Interviewer: The target is Protein UXT-like protein from Spirurina: MNRSPDECEKYRRFVSERLEVDLADVMKRLNAIVEEIRDYEVLQLAISKIKAAGVKESLETQVNIGRDIFCEAVIAKSDRVIVKLCADIFAELTLDRAEVFIEQRIKLLNLRACLLEKEAHSIRARIHLVLSSLEQLTALH

The starting antibody Fv is: VH: QVQLVQSGAEVKKPGSSVKVSCKASGYTFTRLVINWVRQAPGQGLEWIGQIIAGSGNTNYNAKFQGRVTITVDKSTTTAYMELSSLRSEDTAVYFCAGGNEYYSEGGFDYWGQGTTVTVSS VL: DIQMTQSPSSLSASVGDRVTITCKASQDIRSKLAWYQQKPGKAPKFLIYYARRRAWGVPDRFSGSGSGTDFTLTISSLQPEDFATYFCQQNYDTPYTFGQGTKLEIK

The two are predicted to dock like this:
Amino acid sequence: MNRSPDECEKYRRFVSERLEVDLADVMKRLNAIVEEIRDYEVLQLAISKIKAAGVKESLETQVNIGRDIFCEAVIAKSDRVIVKLCADIFAELTLDRAEVFIEQRIKLLNLRACLLEKEAHSIRARIHLVLSSLEQLTALH
Amino acid sequence: QVQLVQSGAEVKKPGSSVKVSCKASGYTFTRLVINWVRQAPGQGLEWIGQIIAGSGNTNYNAKFQGRVTITVDKSTTTAYMELSSLRSEDTAVYFCAGGNEYYSEGGFDYWGQGTTVTVSS
Amino acid sequence: DIQMTQSPSSLSASVGDRVTITCKASQDIRSKLAWYQQKPGKAPKFLIYYARRRAWGVPDRFSGSGSGTDFTLTISSLQPEDFATYFCQQNYDTPYTFGQGTKLEIK
Repeated sequence: MNRSPDECEKYRRFVSERLEVDLADVMKRLNAIVEEIRDYEVLQLAISKIKAAGVKESLETQVNIGRDIFCEAVIAKSDRVIVKLCADIFAELTLDRAEVFIEQRIKLLNLRACLLEKEAHSIRARIHLVLSSLEQLTALH
Repeated sequence: QVQLVQSGAEVKKPGSSVKVSCKASGYTFTRLVINWVRQAPGQGLEWIGQIIAGSGNTNYNAKFQGRVTITVDKSTTTAYMELSSLRSEDTAVYFCAGGNEYYSEGGFDYWGQGTTVTVSS
Repeated sequence: DIQMTQSPSSLSASVGDRVTITCKASQDIRSKLAWYQQKPGKAPKFLIYYARRRAWGVPDRFSGSGSGTDFTLTISSLQPEDFATYFCQQNYDTPYTFGQGTKLEIK
């Protein structure tokens, strides 16, 4: 096995400029998913409180349900809620259907978080392997 | 895996200063955020402050403002915490701990072994 | 400053028991909570990040839950190596603060 000083430096730069950068990006995406899950859980709690309160009359209020999700809620008869599905699409749902929708959404986000965690662990293992191999080679010098 | 190796135990007199070192390896140093945390005997953990190794920007717990200085030396990949005007209640184990700048918000995923500082007359 | 209150402060349990430790924040910290394990004379060991995610190499018997102000660490089946002190920590806003700790002792 042949390793020049220039080749060892290429592997060190690969770690610092590619692997560490990729790891940071993966962890940033994971943090964003964690925050999105939190926003949906706030909405879950809000719906639970509405159901527990038993409000029958129209209630007009603006509810901040998350960082990127903002809902102006008109609660006509307290059994329906308007939910943002994506940037330009909103749906009026019964409280029960909103709960099901939110639960499925959280489940999907958790799966994506799991995949990102696996990717992060893979990148960490690669960083460790490359750096450990370089230390062994330099120790033999 | 990131390793943090701290300097050895110190015995100091009241009114003096201590400077604890924390050498980092296993990751690009300028991407690390180094935190300092202490634990008095039989007590919990207390955050002292942090430094972003790349920029040198610091943030201190107000409790220690005026007595603590956290620095880095990029050429040796070492962080330092200096605590001045020592009192007996500063007797504690001092840890450096850290995370990557982008994901340290999840917690401190690596810790130094700790440095015991004893302040006695 | 955000206060972190753990309970209980100590507990005794047997190998194989299910143990639950709680942590309460004085304000909403979203999911920015970590759990650590500390054995005498050692540095804390990172267990849980973002309230619910296990750190690298942490056994499946450890799990975290909660968000907002109320958080829980659960050990589903205690092992001999789990007898230690456990700390929660908020990393939402500086100064970062820790709970006072929960000492888990063998019965």

Designer: Every structure and binding outcome here is a computed prediction, not a measurement.

Interviewer: Numbering each chain sequentially, round one is VH G26S+R31Y. G26 grazes the target's I127 and L131, while R31 bonds to its S16 backbone and pairs with E20. Is the binder predicted to hold on any differently?

Designer: Yes, far more weakly, with no reliable placement on the target. Losing the salt bridge may matter, but the edits can't be separated.

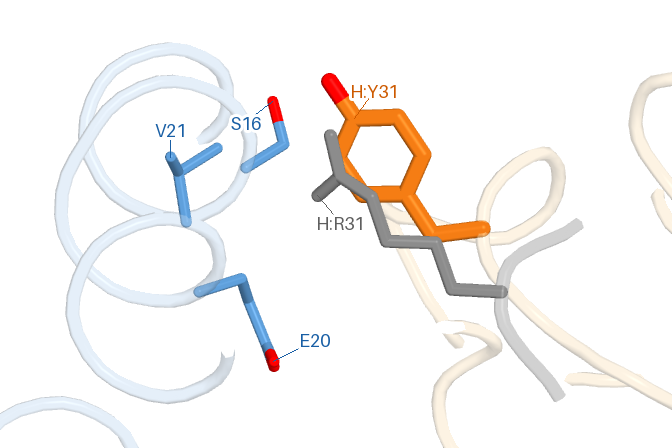
VH R31Y near target S16, E20 and V21, with the old side chain gray, the new one orange and target residues blue. These views use one predicted model apiece and draw its polar contacts as dashes; a bond that most other predictions lack is treated as absent in the text.

Interviewer: VL R52 forms a salt bridge with target E41. True or false: R52N weakens predicted binding.

Designer: True, greatly. No convincing complex emerges. Asparagine probably lacks the reach and charge that let arginine find polar partners here.

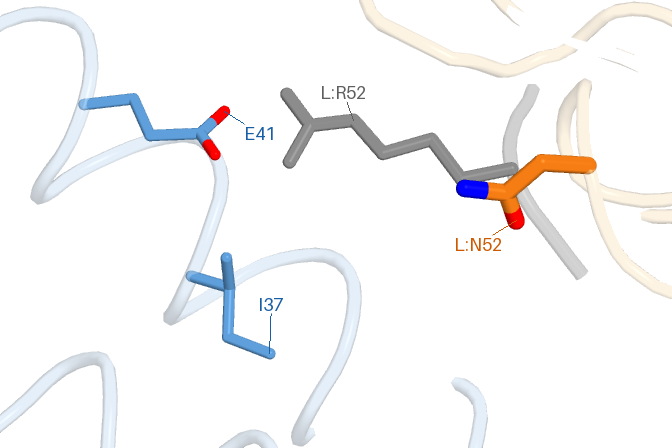
VL R52N near target I37 and E41.

Interviewer: VL Y50 rests against target L30, N31 and V34. Is Y50M a predicted gain, loss or neutral?

Designer: Neutral. Methionine covers the same residues, so nonpolar bulk seems sufficient without the ring.

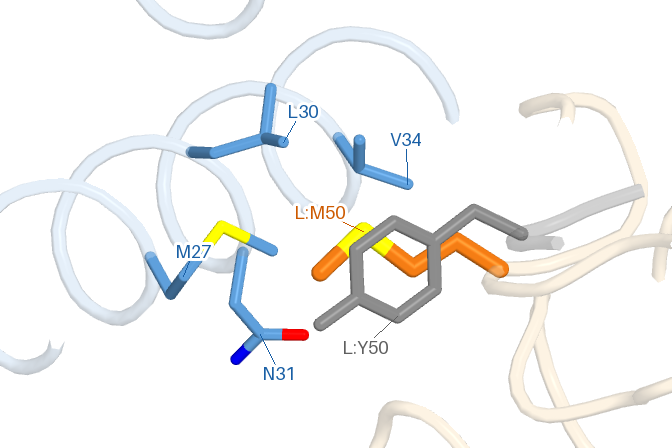
VL Y50M near target M27, L30, N31 and V34.

Interviewer: Suppose we introduce VL R53M, where arginine hydrogen-bonds to target N110 and pairs with E117. What happens?

Designer: Predicted binding falls sharply, leaving no dependable pose. Methionine gives up those polar bonds and apparently offers too little in return. The starting design remains the current lead.

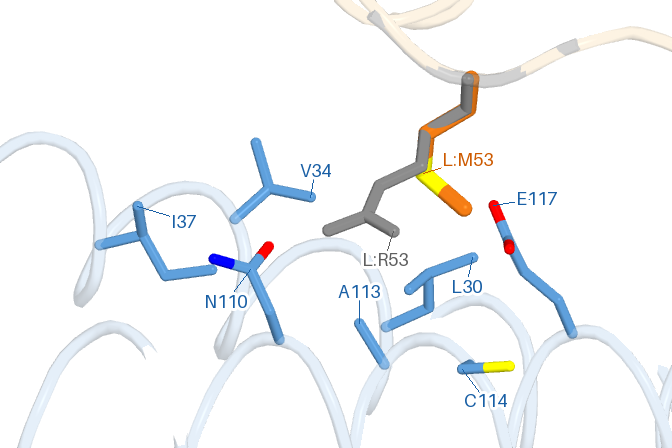
VL R53M laid onto the earlier pose, near target L30, V34, N110, A113 and E117.

Interviewer: Next is VH E105Y with VL R53F. E105 has no stable partner, and R53 holds target N110 and E117. Does the modelled grip change?

Designer: Yes, it improves, and this becomes the current lead. VH Y105 meets target M27, while VL F53 lies across L30, V34, A113 and E117. VL R52 trades target E41 for N110. Both rings plausibly cover nonpolar helix surface, though neither earns the credit alone.

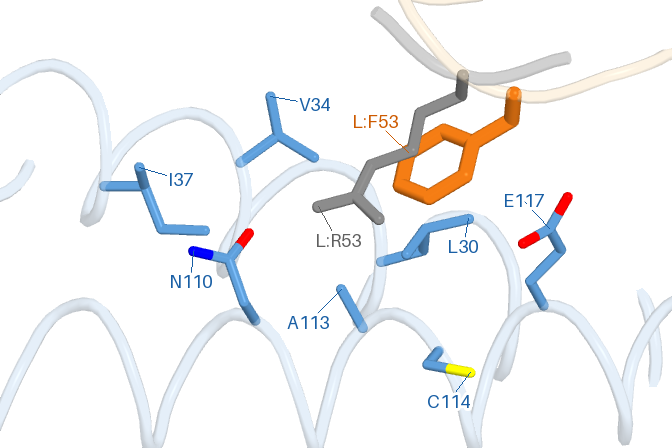
VL R53F near target L30, V34, A113 and E117.

Interviewer: VL D28 pairs with target R38, and VL Y50 touches N31. True or false: D28N+Y50R is predicted to bind more weakly.

Designer: True. R50 bonds to target N31 and E35, but N28 only brushes R38, and VL F53 leaves A113. The new polar bonds may not repay those losses.

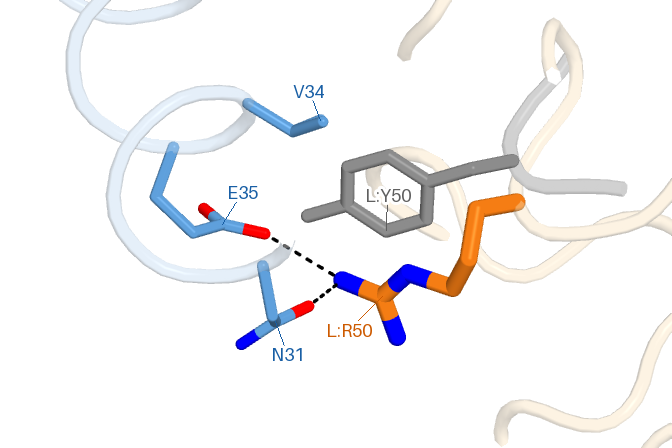
VL Y50R near target N31, V34 and E35.

Interviewer: How would you label VH Y105F with VL F53R? Y105 touches target M27, and F53 covers L30, V34, A113 and E117.

Designer: A predicted loss. The pose shifts, F105 moves to target N31 and V34, and R53 regains N110 and E117. Reduced coverage of L30 and A113 could contribute, as could the missing hydroxyl.

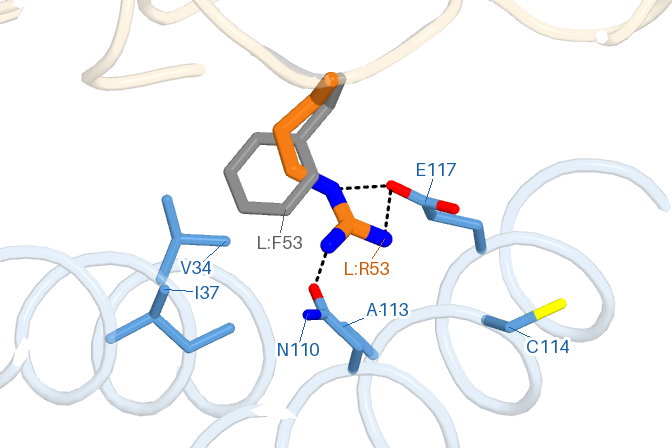
VL F53R, with the old binder laid onto the new pose, near target V34, N110, A113 and E117.

Interviewer: Suppose we make VL R52S+F53L. R52 bonds to target N110, and F53 covers the L30 and V34 patch.

Designer: Binding would probably weaken drastically, as the model finds no trustworthy arrangement. Shrinking both neighbors may remove too much support.

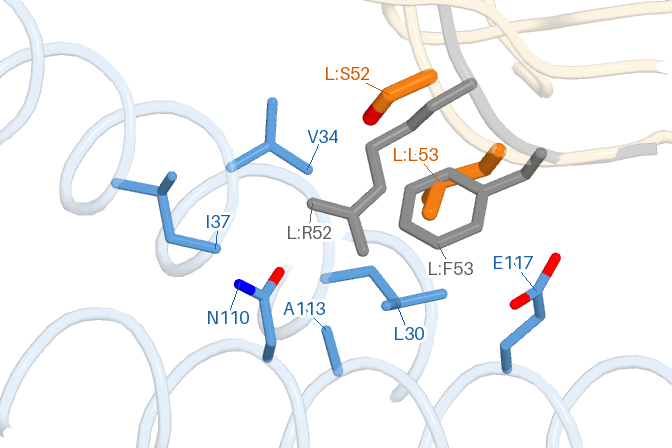
VL R52S+F53L near target L30, V34, N110, A113 and E117.

Interviewer: VL W56 lies against target H121, R124 and A125. Does W56T alter the predicted hold?

Designer: Yes, it becomes much weaker, with no credible docking. Threonine likely cannot replace tryptophan's broad face against that helix.

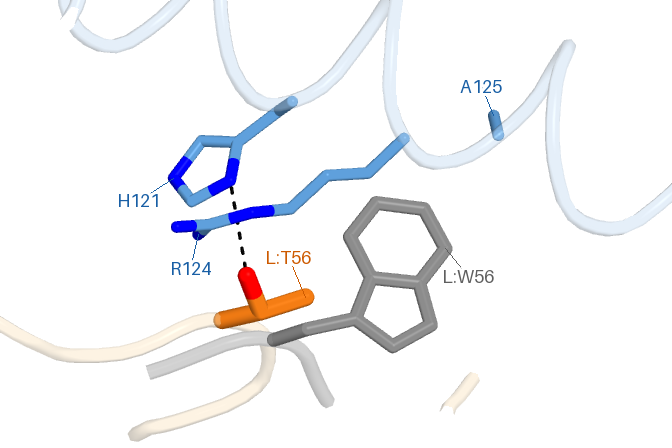
VL W56T near target H121, R124 and A125.

Interviewer: VL F53 contacts target L30, V34, A113 and E117. True or false: F53W lowers predicted affinity.

Designer: True. Tryptophan keeps the others but loses V34, suggesting that the larger ring fits this patch less well.

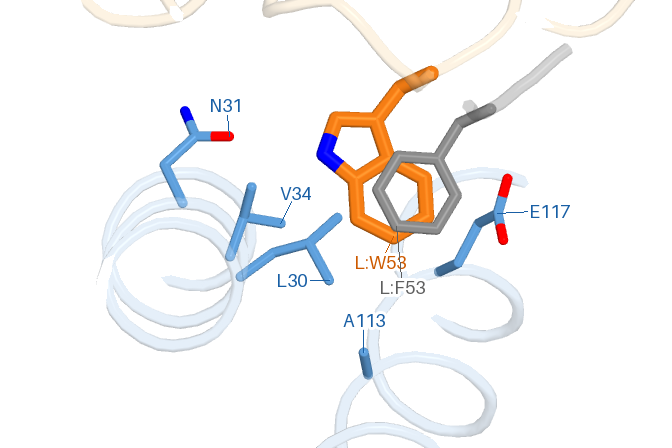
VL F53W near target L30, V34, A113 and E117.

Interviewer: VH G26 only skims target L131. Is G26Y a gain, a loss or neutral?

Designer: A predicted gain, giving us a new current lead. Y26 hydrogen-bonds to target E20, while VH Q1 reaches H128 and VH Y27 meets V15, although VH Y102 leaves A24. The benefit may come from the new bond or from the loop resettling.

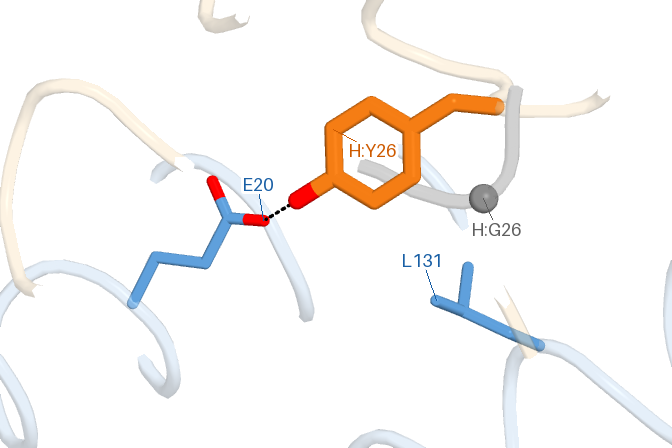
VH G26Y near target E20 and L131.

Interviewer: What if we introduce VH N100A with VL D28W? N100 hydrogen-bonds to target E20, and D28 pairs with R38.

Designer: Expect much weaker binding. A100 has no lasting partner, W28 rests on target V42, and VH Y26 moves from E20 to E135. A new nonpolar contact seems poor compensation for the lost polar bonds.

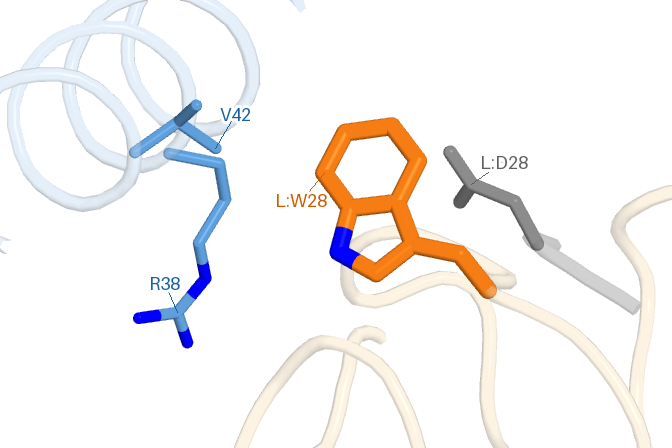
VL D28W near target R38 and V42.

Interviewer: Now VH R31Y+Y110F. R31 engages target S16 and E20, and Y110 is just within reach of R124. Any difference in the modelled hold?

Designer: Not really. Neither new ring makes steady contact, but VH Y103 picks up target E20 and M27, perhaps compensating. So R31 appears replaceable in this setting. The current lead stays.

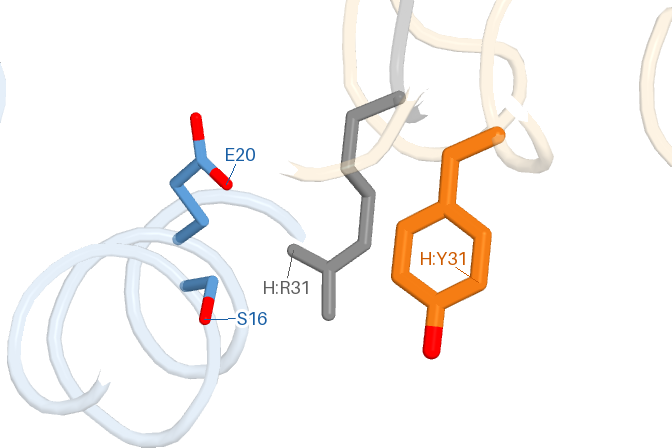
VH R31Y near target S16 and E20.

Interviewer: VL R30 leans on target E35 and pairs with D68. True or false: R30N weakens the computed binding.

Designer: True. Asparagine hydrogen-bonds to E35 but forms no salt bridge, and VL Y50 loses target L30. This acidic region probably prefers a long, positive side chain.

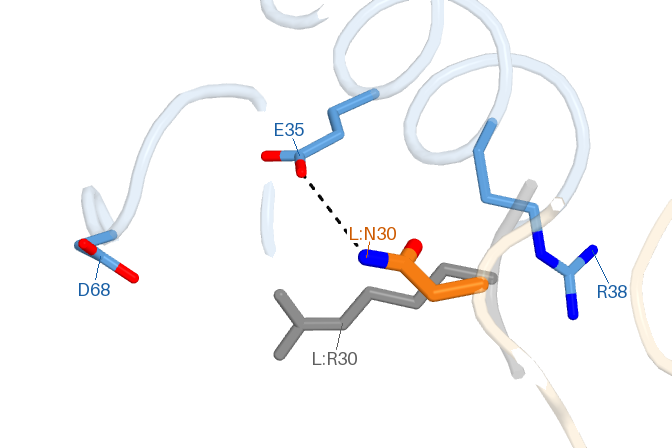
VL R30N near target E35, R38 and D68.

Interviewer: VL D28 pairs with target R38, and VL framework residue Y49 touches M27 and L30. What label does D28E+Y49F get?

Designer: A predicted gain, and it is now the current lead. Both residues keep their partners, while VH Y102 regains target A24, VH Y103 meets M27, and VL R30 bonds to the E35 backbone. A longer acid or a less polar ring may let the interface seat better.

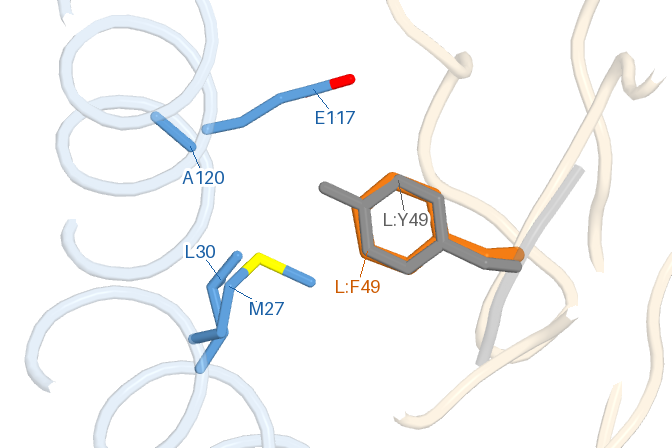
VL Y49F near target M27, L30, E117 and A120.

Interviewer: Suppose we combine VH Y26L with VL F53L. Y26 by now has no consistent partner, while F53 still covers target L30, V34, A113 and E117.

Designer: Predicted binding drops steeply. VH L26 touches target E135, VL L53 misses A113, and VL R30 loses E35 and D39. Leucine may underfill the patch at VL 53, though either edit could be responsible.

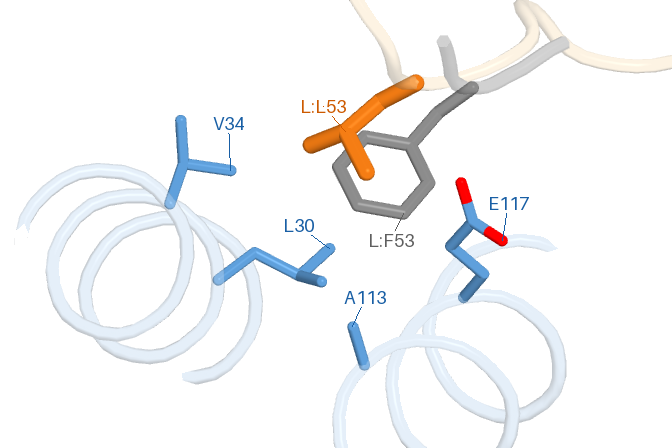
VL F53L near target L30, V34, A113 and E117.

Interviewer: With VL E28 paired to target R38 and VL F53 on that same patch, does E28D+F53Y change the hold?

Designer: Yes, it is predicted to loosen. Both keep their partners, so their own contacts don't explain it. Nearby, VL R52 swaps target N110 for E41, and hydrogen bonds from VL R30 and S67 disappear.

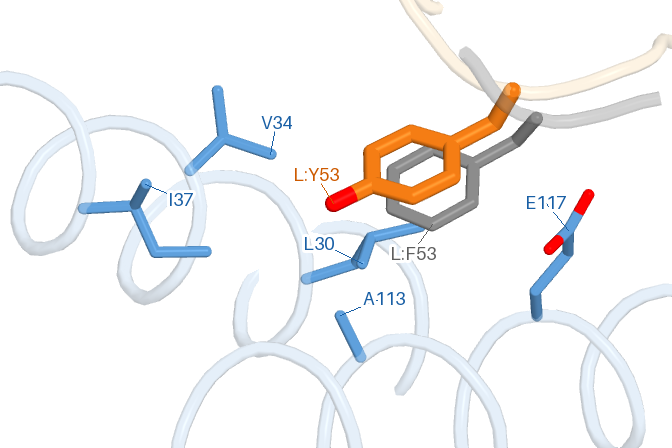
VL F53Y near target L30, V34, A113 and E117.

Interviewer: Which design is best overall?

Designer: The one carrying VH G26Y+E105Y and VL D28E+Y49F+R53F, predicted to bind far better than the start, with a confidently modelled interface: VH: QVQLVQSGAEVKKPGSSVKVSCKASYYTFTRLVINWVRQAPGQGLEWIGQIIAGSGNTNYNAKFQGRVTITVDKSTTTAYMELSSLRSEDTAVYFCAGGNEYYSYGGFDYWGQGTTVTVSS VL: DIQMTQSPSSLSASVGDRVTITCKASQEIRSKLAWYQQKPGKAPKFLIFYARFRAWGVPDRFSGSGSGTDFTLTISSLQPEDFATYFCQQNYDTPYTFGQGTKLEIK

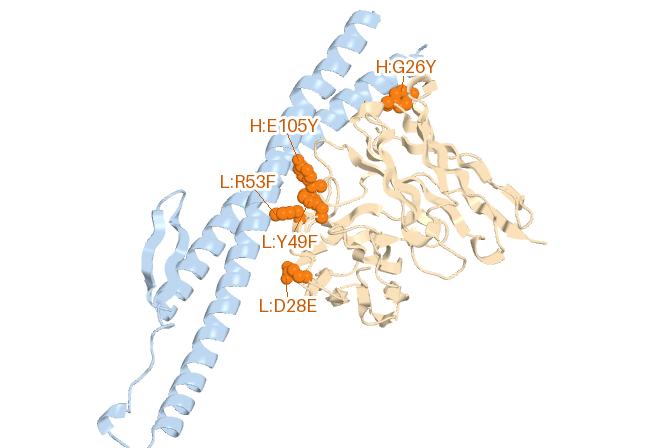
The final complex, with the target pale blue, the binder pale orange and side chains that differ from the start as orange spheres.

Interviewer: What does this target want from a binder?

Designer: The predictions favor nonpolar side chains, mostly aromatic, laid along its helices. VL F49, Y50 and F53 share the surface formed by target M27, L30, V34 and A113, and VH Y102, Y103 and Y105 extend the coverage around A24 and M27. VL W56 supplies a broad ring against target H121, R124 and A125. Tyrosine also beats glycine at VH 26, though without a lasting contact to explain why.

Around that core, they favor matched polar partners: an acid at VL 28 for target R38, arginine at VL 30 for E35 and D39, and arginine at VL 52 for N110 or E41. VH R31 and N100 engage target E20, and VH D109 pairs with R124.

VL 50 tolerates methionine, but VL 53 looks selective: tryptophan does worse than phenylalanine, methionine does much worse than arginine, and leucine and tyrosine appear only in losing combinations. The predictions argue against shrinking VL W56, shortening and neutralizing VL R30 or R52, or removing the charge at VL 28, although that last change only ever comes with another edit.